User: The target is a GYD domain-containing protein.

Target sequence: MSVYCVTFTIANKIIGNKTYDERRQRLIDNVREDGLGYWDRTTSFFLVESGLDTNSFAKRAFAVLGSEDVAVVFDPSDMSAASFGDVKDFDVLKSFLSPLTRYKAS

Starting minibinder: NSSAGSLTEEEQEEELAKLMKLAEEKMKEYGNDLNWSSFLDVLEEVVKAFEKKFANVYDGKAEFKQTGLVISMFKMFQKMQAKIAAP

In silico complex, binder last:
């Protein structure tokens, strides 16, 4: 059981007839698990409790993101991580997070 | 009226440093009462401040800088928790 940090920039535009807020909520809904906790008190950052390993959790989270979206998921207990999209300074990010798996948009 | 609406890279680093000091000060204010719940209250305050100050930094840099900020906060929390549990 892990608590994942999810930090993201979702494009502030309508994609597939969905607003930013709708796509943000879709991200939360897709990764949260019934009976497990989540924390969504800020706009660009979530905490989500999950039984999935880091890459399995990340794949589920990233499945709802579009080509212009950027996200980072990490487990702060061991700093395992994954990123989605065109994350700036990836090599520097890798110095904080290990292992860090990069996922392409699309 | 010099920096309305955006931050230079140098200003971004200064604001990040200020946010880290704020996080440290808030966590220290709890002392031995620092726990997961109070940490989340500090996290909310600091992330909301980040979101306000970096609202116009949307080109992939904001999530990188926020990730670094949050990592530093978790490391600081873990260090303070270790002191409470094991003097």
């Amino acid at each position: 059981m892990s608590v994942y940090c999810v930090t993201f920039t979702i494009a502030n535009k309508i994609i597939g007839n969905k607003t930013y807020d709708e796509r943000r909520q879709r991200l939360i809904d897709n990764v949260r698990e019934d009976g497990l906790g989540y924390w969504d008190r800020t706009t660009s950052f979530f905490l989500v409790e999950s039984g999935l390993d880091t890459n399995s959790f990340a794949k589920r989270a990233f499945a709802v993101l579009g080509s212009e979206d950027v996200a980072v998921v990490f487990d702060p207990s061991d700093m395992s991580a994954a990123s989605f999209g065109d994350v700036k300074d990836f090599d520097v990010l890798k110095s904080f997070l290990s292992p860090l798996t990069r996922y392409k948009a699309s | 009226n010099s920096s309305a609406g955006s931050l230079t890279e140098e200003e971004q680093e200064e604001e990040l440093a200020k946010l880290m000091k704020l996080a440290e000060e808030k966590m220290k204010e709890y002392g031995n009462d620092l726990n997961w719940s109070s940490f989340l209250d500090v996290l909310e305050e600091v992330v909301k401040a980040f979101e306000k100050k970096f609202a116009n930094v949307y080109d992939g840099k904001a999530e990188f800088k926020q990730t670094g900020l949050v990592i530093s906060m978790f490391k600081m929390f873990q260090k303070m928790q270790a002191k409470i549990a094991a003097p």

Advisor: All structures and binding changes discussed here are computed predictions, not laboratory measurements.

User: What does Lys48→Trp + Glu51→His do to the binder?

Advisor: In the binder's second helix, Lys48 rests against target Thr42, while Glu51 hydrogen-bonds to the target's Thr43 and Ser44 backbone and Ser44 side chain. Predicted affinity falls sharply. The variant has no reliable docking position, so lost hydrogen bonds are only a plausible cause. The starting design remains the current lead.

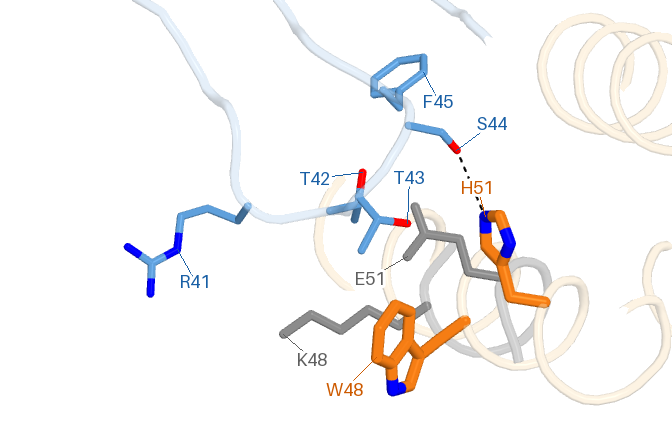
Lys48→Trp + Glu51→His beside target Arg41 through Phe45, with old side chains gray, new ones orange and target residues blue. Throughout, dashed lines are the polar contacts of just the one model drawn; the text goes by what most predictions agree on, which may be fewer bonds.

User: What about Gly60→Trp + Phe74→Val?

Advisor: In the third helix, Gly60 grazes target Lys88, and binder Phe74 lies against target Cys5 and Pro76. The pair ranks far worse and is dropped. Its placement is uncertain; crowding at 60, lost packing at 74, or both could be responsible.

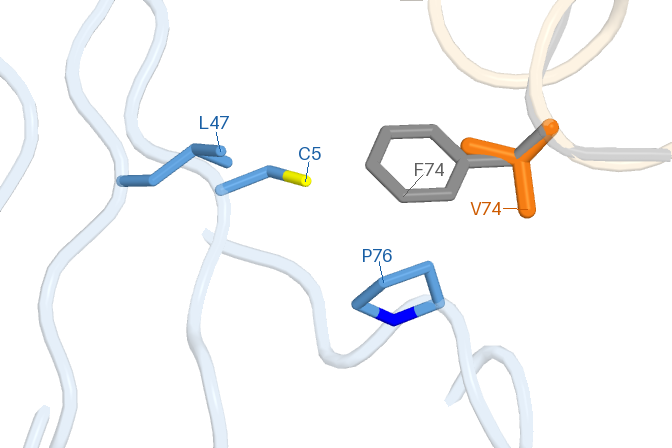
Phe74→Val overlaid on the earlier design's pose, near target Cys5, Leu47 and Pro76.

User: And Val47→Ile + Glu63→Val?

Advisor: Val47, in the second helix, touches target Thr42. Glu63, in the third, hydrogen-bonds to target Thr9 and touches target Val70. Predicted affinity rises greatly, making this the current lead.

Ile47 also reaches target Phe45, and Val63 nestles among target Phe8, Thr9, Val70, Ala71 and Val72. Binder Tyr58 and Asp59 gain contacts, although Ile71 and Lys75 ease away from target Met79. Better nonpolar packing probably outweighs the lost hydrogen bond, but neither substitution can be credited alone.

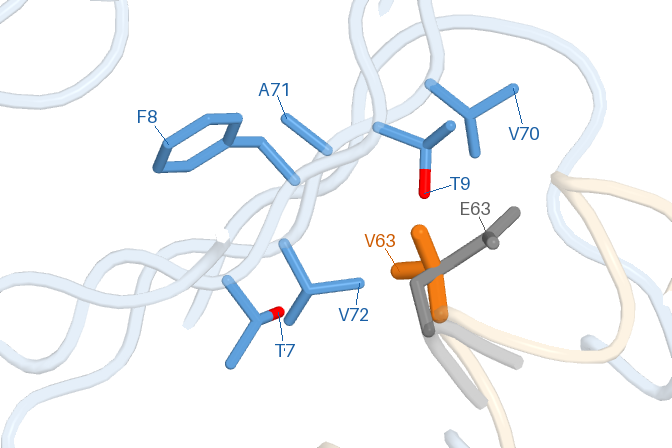
Glu63→Val among target Thr7 through Thr9 and Val70 through Val72.

User: How does Leu40→Trp fare?

Advisor: Leu40, in the second helix, leans on target Trp39. The predicted effect is negative, so leucine stays. The tryptophan meets target Leu47 instead, and binder Trp36 loses its own contact there. Binder Leu43 and Val63 also lose target Trp39 and Thr9, respectively. The large ring seems to disturb its neighbors' packing.

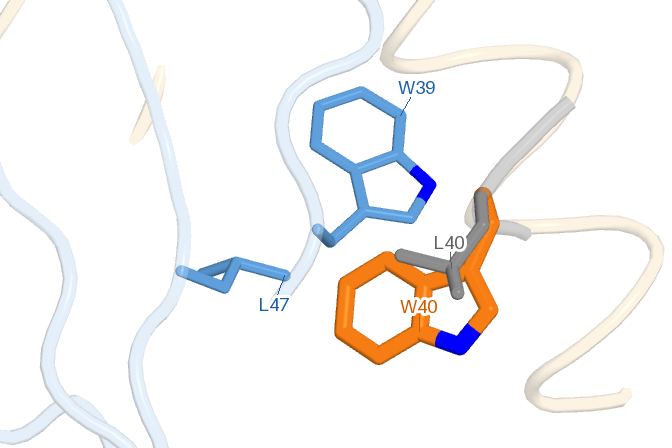
Leu40→Trp with target Trp39 and Leu47.

User: What happens with Tyr58→Asp?

Advisor: This loop tyrosine hydrogen-bonds to target Asp86 and lies against target Lys88. The variant ranks better and becomes the current lead. Asp58 only brushes Lys88, so the contacts do not explain the gain. A negative charge near that lysine might help.

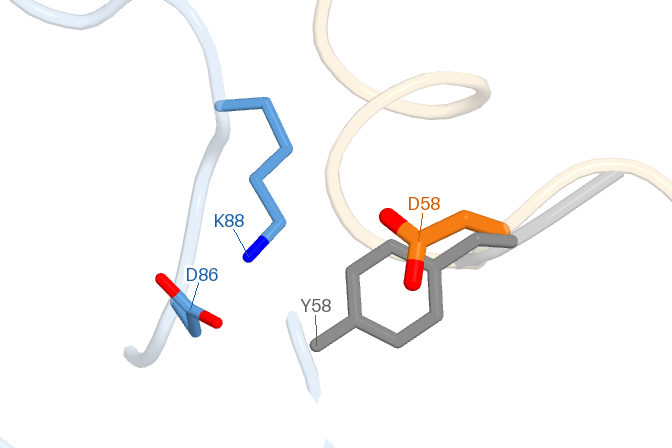
Tyr58→Asp near target Asp86 and Lys88.

User: And a round with Asn56→Lys + Gln66→Leu?

Advisor: Loop residue Asn56 has no lasting target contact, while Gln66, in the third helix, hydrogen-bonds to target Thr7 and Ser44. Predicted affinity is about unchanged, and the current lead stands. Lys56 stays unengaged, Leu66 touches both of glutamine's partners, and binder Thr67 gains a hydrogen bond to Thr7. Those contacts may offset the lost bonds.

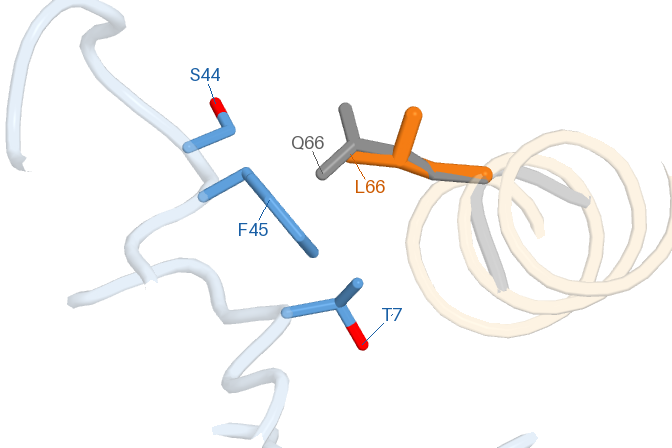
Gln66→Leu beside target Thr7, Ser44 and Phe45.

User: What does Glu51→Leu + Gly60→Ile do?

Advisor: Glu51 hydrogen-bonds to target Thr43 and Ser44, and in the current lead Gly60 makes a backbone-to-backbone hydrogen bond with target Lys88. The predicted effect is strongly negative, and neither is kept.

Leu51 cannot make side-chain hydrogen bonds and scarcely reaches those partners. Ile60 presses against target Val70 and Asp86 through Lys88, without the backbone bond. Binder Lys61 loses target Lys88 and its salt bridge to Asp89. Broken polar contacts at either site could explain the drop.

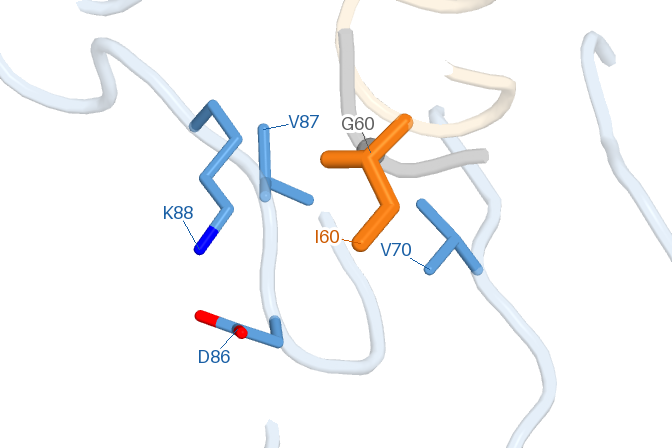
Gly60→Ile with target Val70, Asp86, Val87 and Lys88.

User: How about Phe74→Met + Ala86→Gln?

Advisor: Binder Phe74 touches target Cys5 and Pro76, whereas Ala86, ending the third helix, has no regular partner. The variant ranks about level and is not adopted. Met74 keeps both contacts and Gln86 adds none, suggesting that a flexible hydrophobic chain can stand in for the ring.

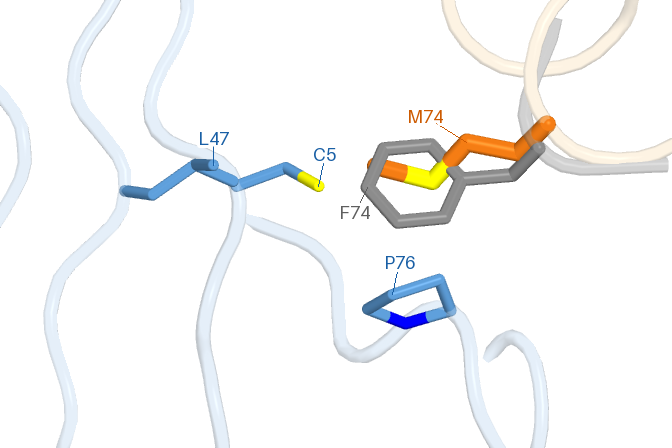
Phe74→Met near target Cys5, Leu47 and Pro76.

User: And Leu43→Trp + Thr67→Trp?

Advisor: Leu43, in the second helix, sits against target Trp39 and Phe45; Thr67, in the third, meets target Phe74 and Leu93. Predicted affinity falls steeply, so the current lead holds. No dependable bound arrangement emerges. These central positions probably lack room for tryptophan, though either one could be the obstacle.

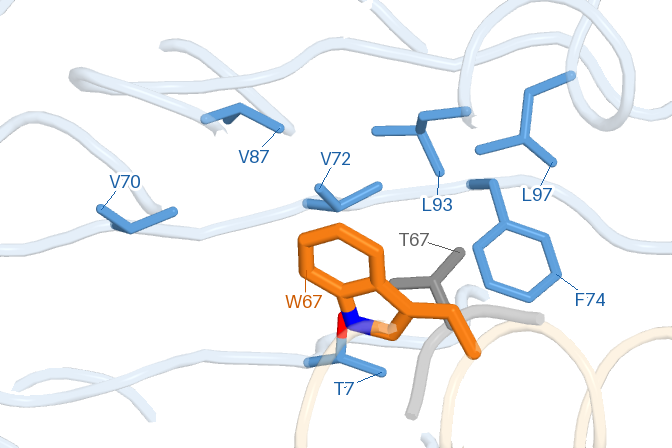
Thr67→Trp amid target residues including Thr7, Val72, Phe74 and Leu93.

User: What comes of Leu40→Ala + Glu51→Phe?

Advisor: Leu40 contacts target Trp39, and Glu51 bonds to target Thr43 and Ser44. This pair ranks worse and is set aside. Both new residues touch the same partners, but Phe51 offers no hydrogen bonds. Binder Trp36, Leu43 and Lys48 lose target Leu47, Trp39 and Thr42, respectively, which suggests a less snugly seated second helix.

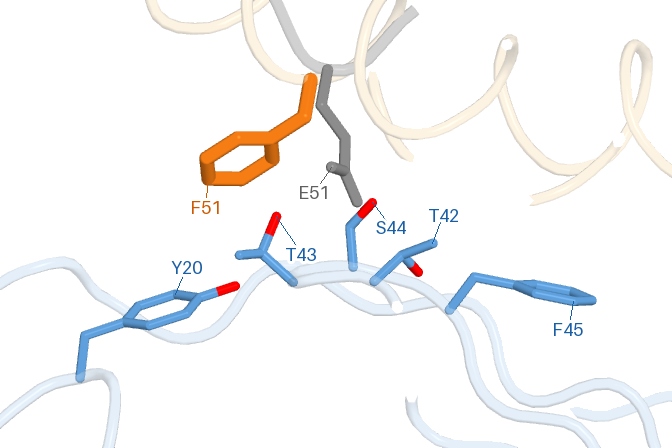
Glu51→Phe beside target Tyr20 and Thr42 through Phe45.

User: What about Lys48→Val + Lys75→Asp?

Advisor: Lys48 rests on target Thr42, and Lys75, in the third helix, skims target Met79. The predicted effect is neutral, and both lysines stay. Val48 hardly reaches Thr42 and Asp75 has no persistent contact, so these edge interactions appear to contribute little.

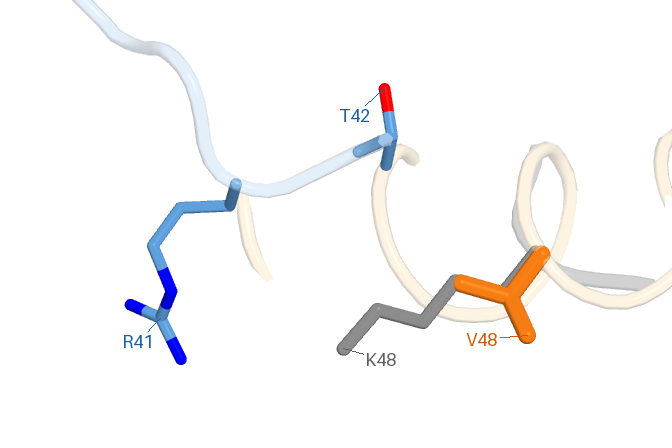
Lys48→Val with target Arg41 and Thr42.

User: And Gly68→Leu + Pro87→Gln?

Advisor: Neither Gly68, in the third helix, nor Pro87, at the binder's tip, consistently touches the target. Predicted affinity rises, and the pair joins the current lead. Leu68 reaches target Phe96, binder Lys75 settles against target Met79, and binder Gln78 hydrogen-bonds to target Pro76's backbone. Gln87 remains unengaged, so covering the aromatic ring is a plausible explanation, though the leucine is not tested alone.

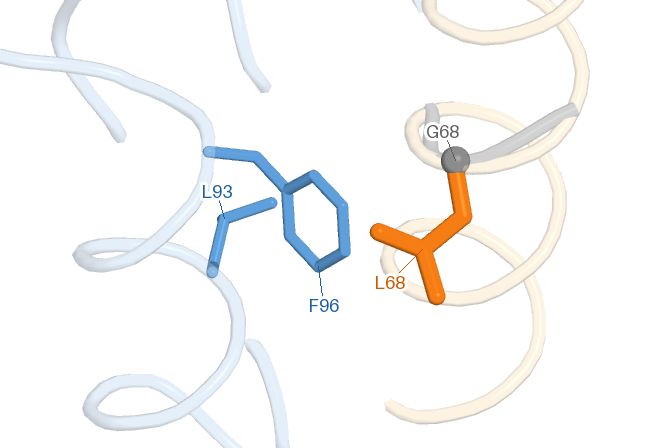
Gly68→Leu near target Leu93 and Phe96.

User: How does Lys48→His compare?

Advisor: Lys48 still lies against target Thr42. The variant ranks about the same, leaving the current lead in place. His48 keeps that contact and adds a hydrogen bond to target Arg41's backbone. Such a bond may gain little because it replaces bonds to water.

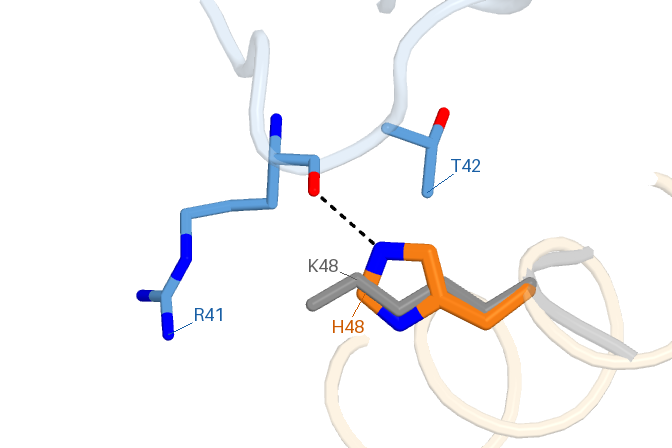
Lys48→His beside target Arg41 and Thr42.

User: What happens with Gly60→Phe + Ile71→Phe?

Advisor: Gly60 has its backbone bond to target Lys88, and Ile71, further along the third helix, touches target Phe74 and Leu97. Predicted affinity falls, and neither is carried forward. Phe60 contacts target Val70 and Asp86 through Lys88 but lacks the backbone bond, and binder Phe64 loses Lys88. Phe71 switches to target Met79 and Phe96. Added bulk may keep the helix from sitting as closely.

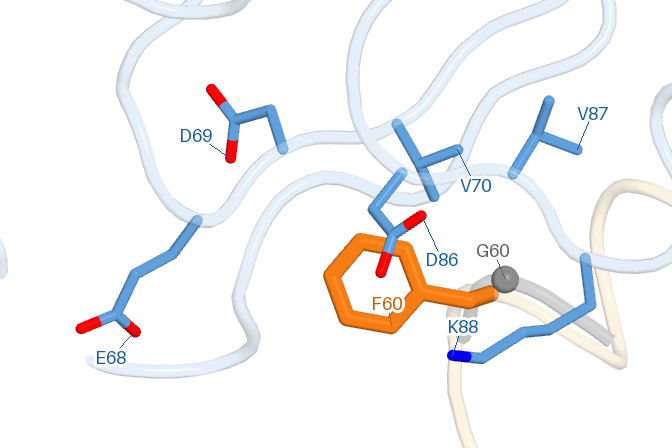
Gly60→Phe with target Glu68 through Val70 and Asp86 through Lys88.

User: And Val70→Ile + Phe74→Leu?

Advisor: Binder Val70 meets the target's Phe45 and Phe74, while binder Phe74 covers target Cys5, Leu47 and Pro76. Predicted affinity holds roughly steady, so the current lead stays. Ile70 keeps its partners, and Leu74 touches target Phe74 and Pro76. Binder Ile71 gains target Phe96 as Lys75 and Gln78 lose their contacts. This hydrophobic patch seems to accept alternative packing.

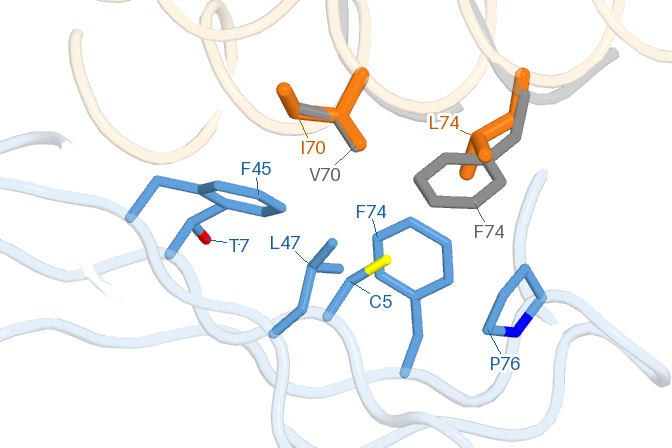
Val70→Ile + Phe74→Leu among target residues including Cys5, Phe45, Phe74 and Pro76.

User: What does Ile47→Phe + Glu51→Thr do?

Advisor: Ile47 touches target Thr42 and Phe45, next to Glu51's hydrogen bonds with target Thr43 and Ser44. The predicted effect is negative, and the pair is dropped. Phe47 additionally reaches Ser44, but Thr51 makes only glancing contact and binder Lys48 loses Thr42. Threonine is probably too short to reproduce glutamate's bonds, although the ring may also contribute.

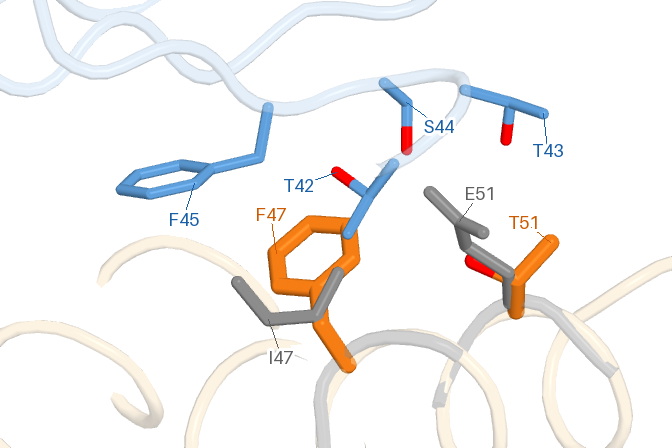
Ile47→Phe + Glu51→Thr beside target Thr42 through Phe45.

User: Which design ranks best overall?

Advisor: The one carrying Val47→Ile + Tyr58→Asp + Glu63→Val + Gly68→Leu + Pro87→Gln. It ranks far better than the start, and its interface is confidently predicted.

Its sequence: NSSAGSLTEEEQEEELAKLMKLAEEKMKEYGNDLNWSSFLDVLEEVIKAFEKKFANVDDGKAVFKQTLLVISMFKMFQKMQAKIAAQ

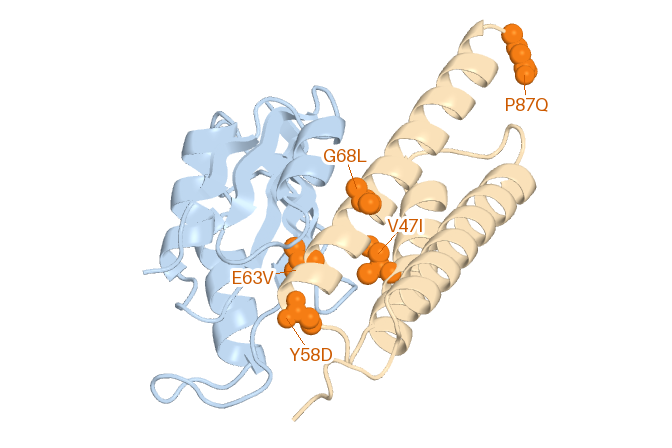
The whole final complex, with the target pale blue, the binder pale orange and side chains that differ from the start as orange spheres.

User: What does this target want from a binder?

Advisor: The predictions favor two helices laying moderately sized hydrophobic side chains over the target's strands and neighboring helix. Binder Leu43 and Ile47 cover target Phe45, and Val63 fits the strands around target Phe8 and Val72. Binder Thr67, Val70 and Ile71 surround target Phe74, while Phe64 and Leu68 meet the target helix from Val92 to Phe96. At binder position 74, phenylalanine, methionine and leucine all appear acceptable.

Around that core, they favor Glu51 bonding to target Thr43 and Ser44, and Gly60 approaching target Lys88's backbone. Every variant replacing either ranks worse, though each includes a second substitution. Aspartate is preferred to tyrosine at binder position 58, and leucine suits position 40, against target Trp39. Binder positions 48, 56, 66, 75 and 86 look more forgiving.

The predictions argue against giving up Glu51's hydrogen bonds, adding bulk at 60, or placing tryptophan at 40 or at 43 and 67 together. Extra contacts seem most useful when they fill open hydrophobic space and leave the polar anchors intact.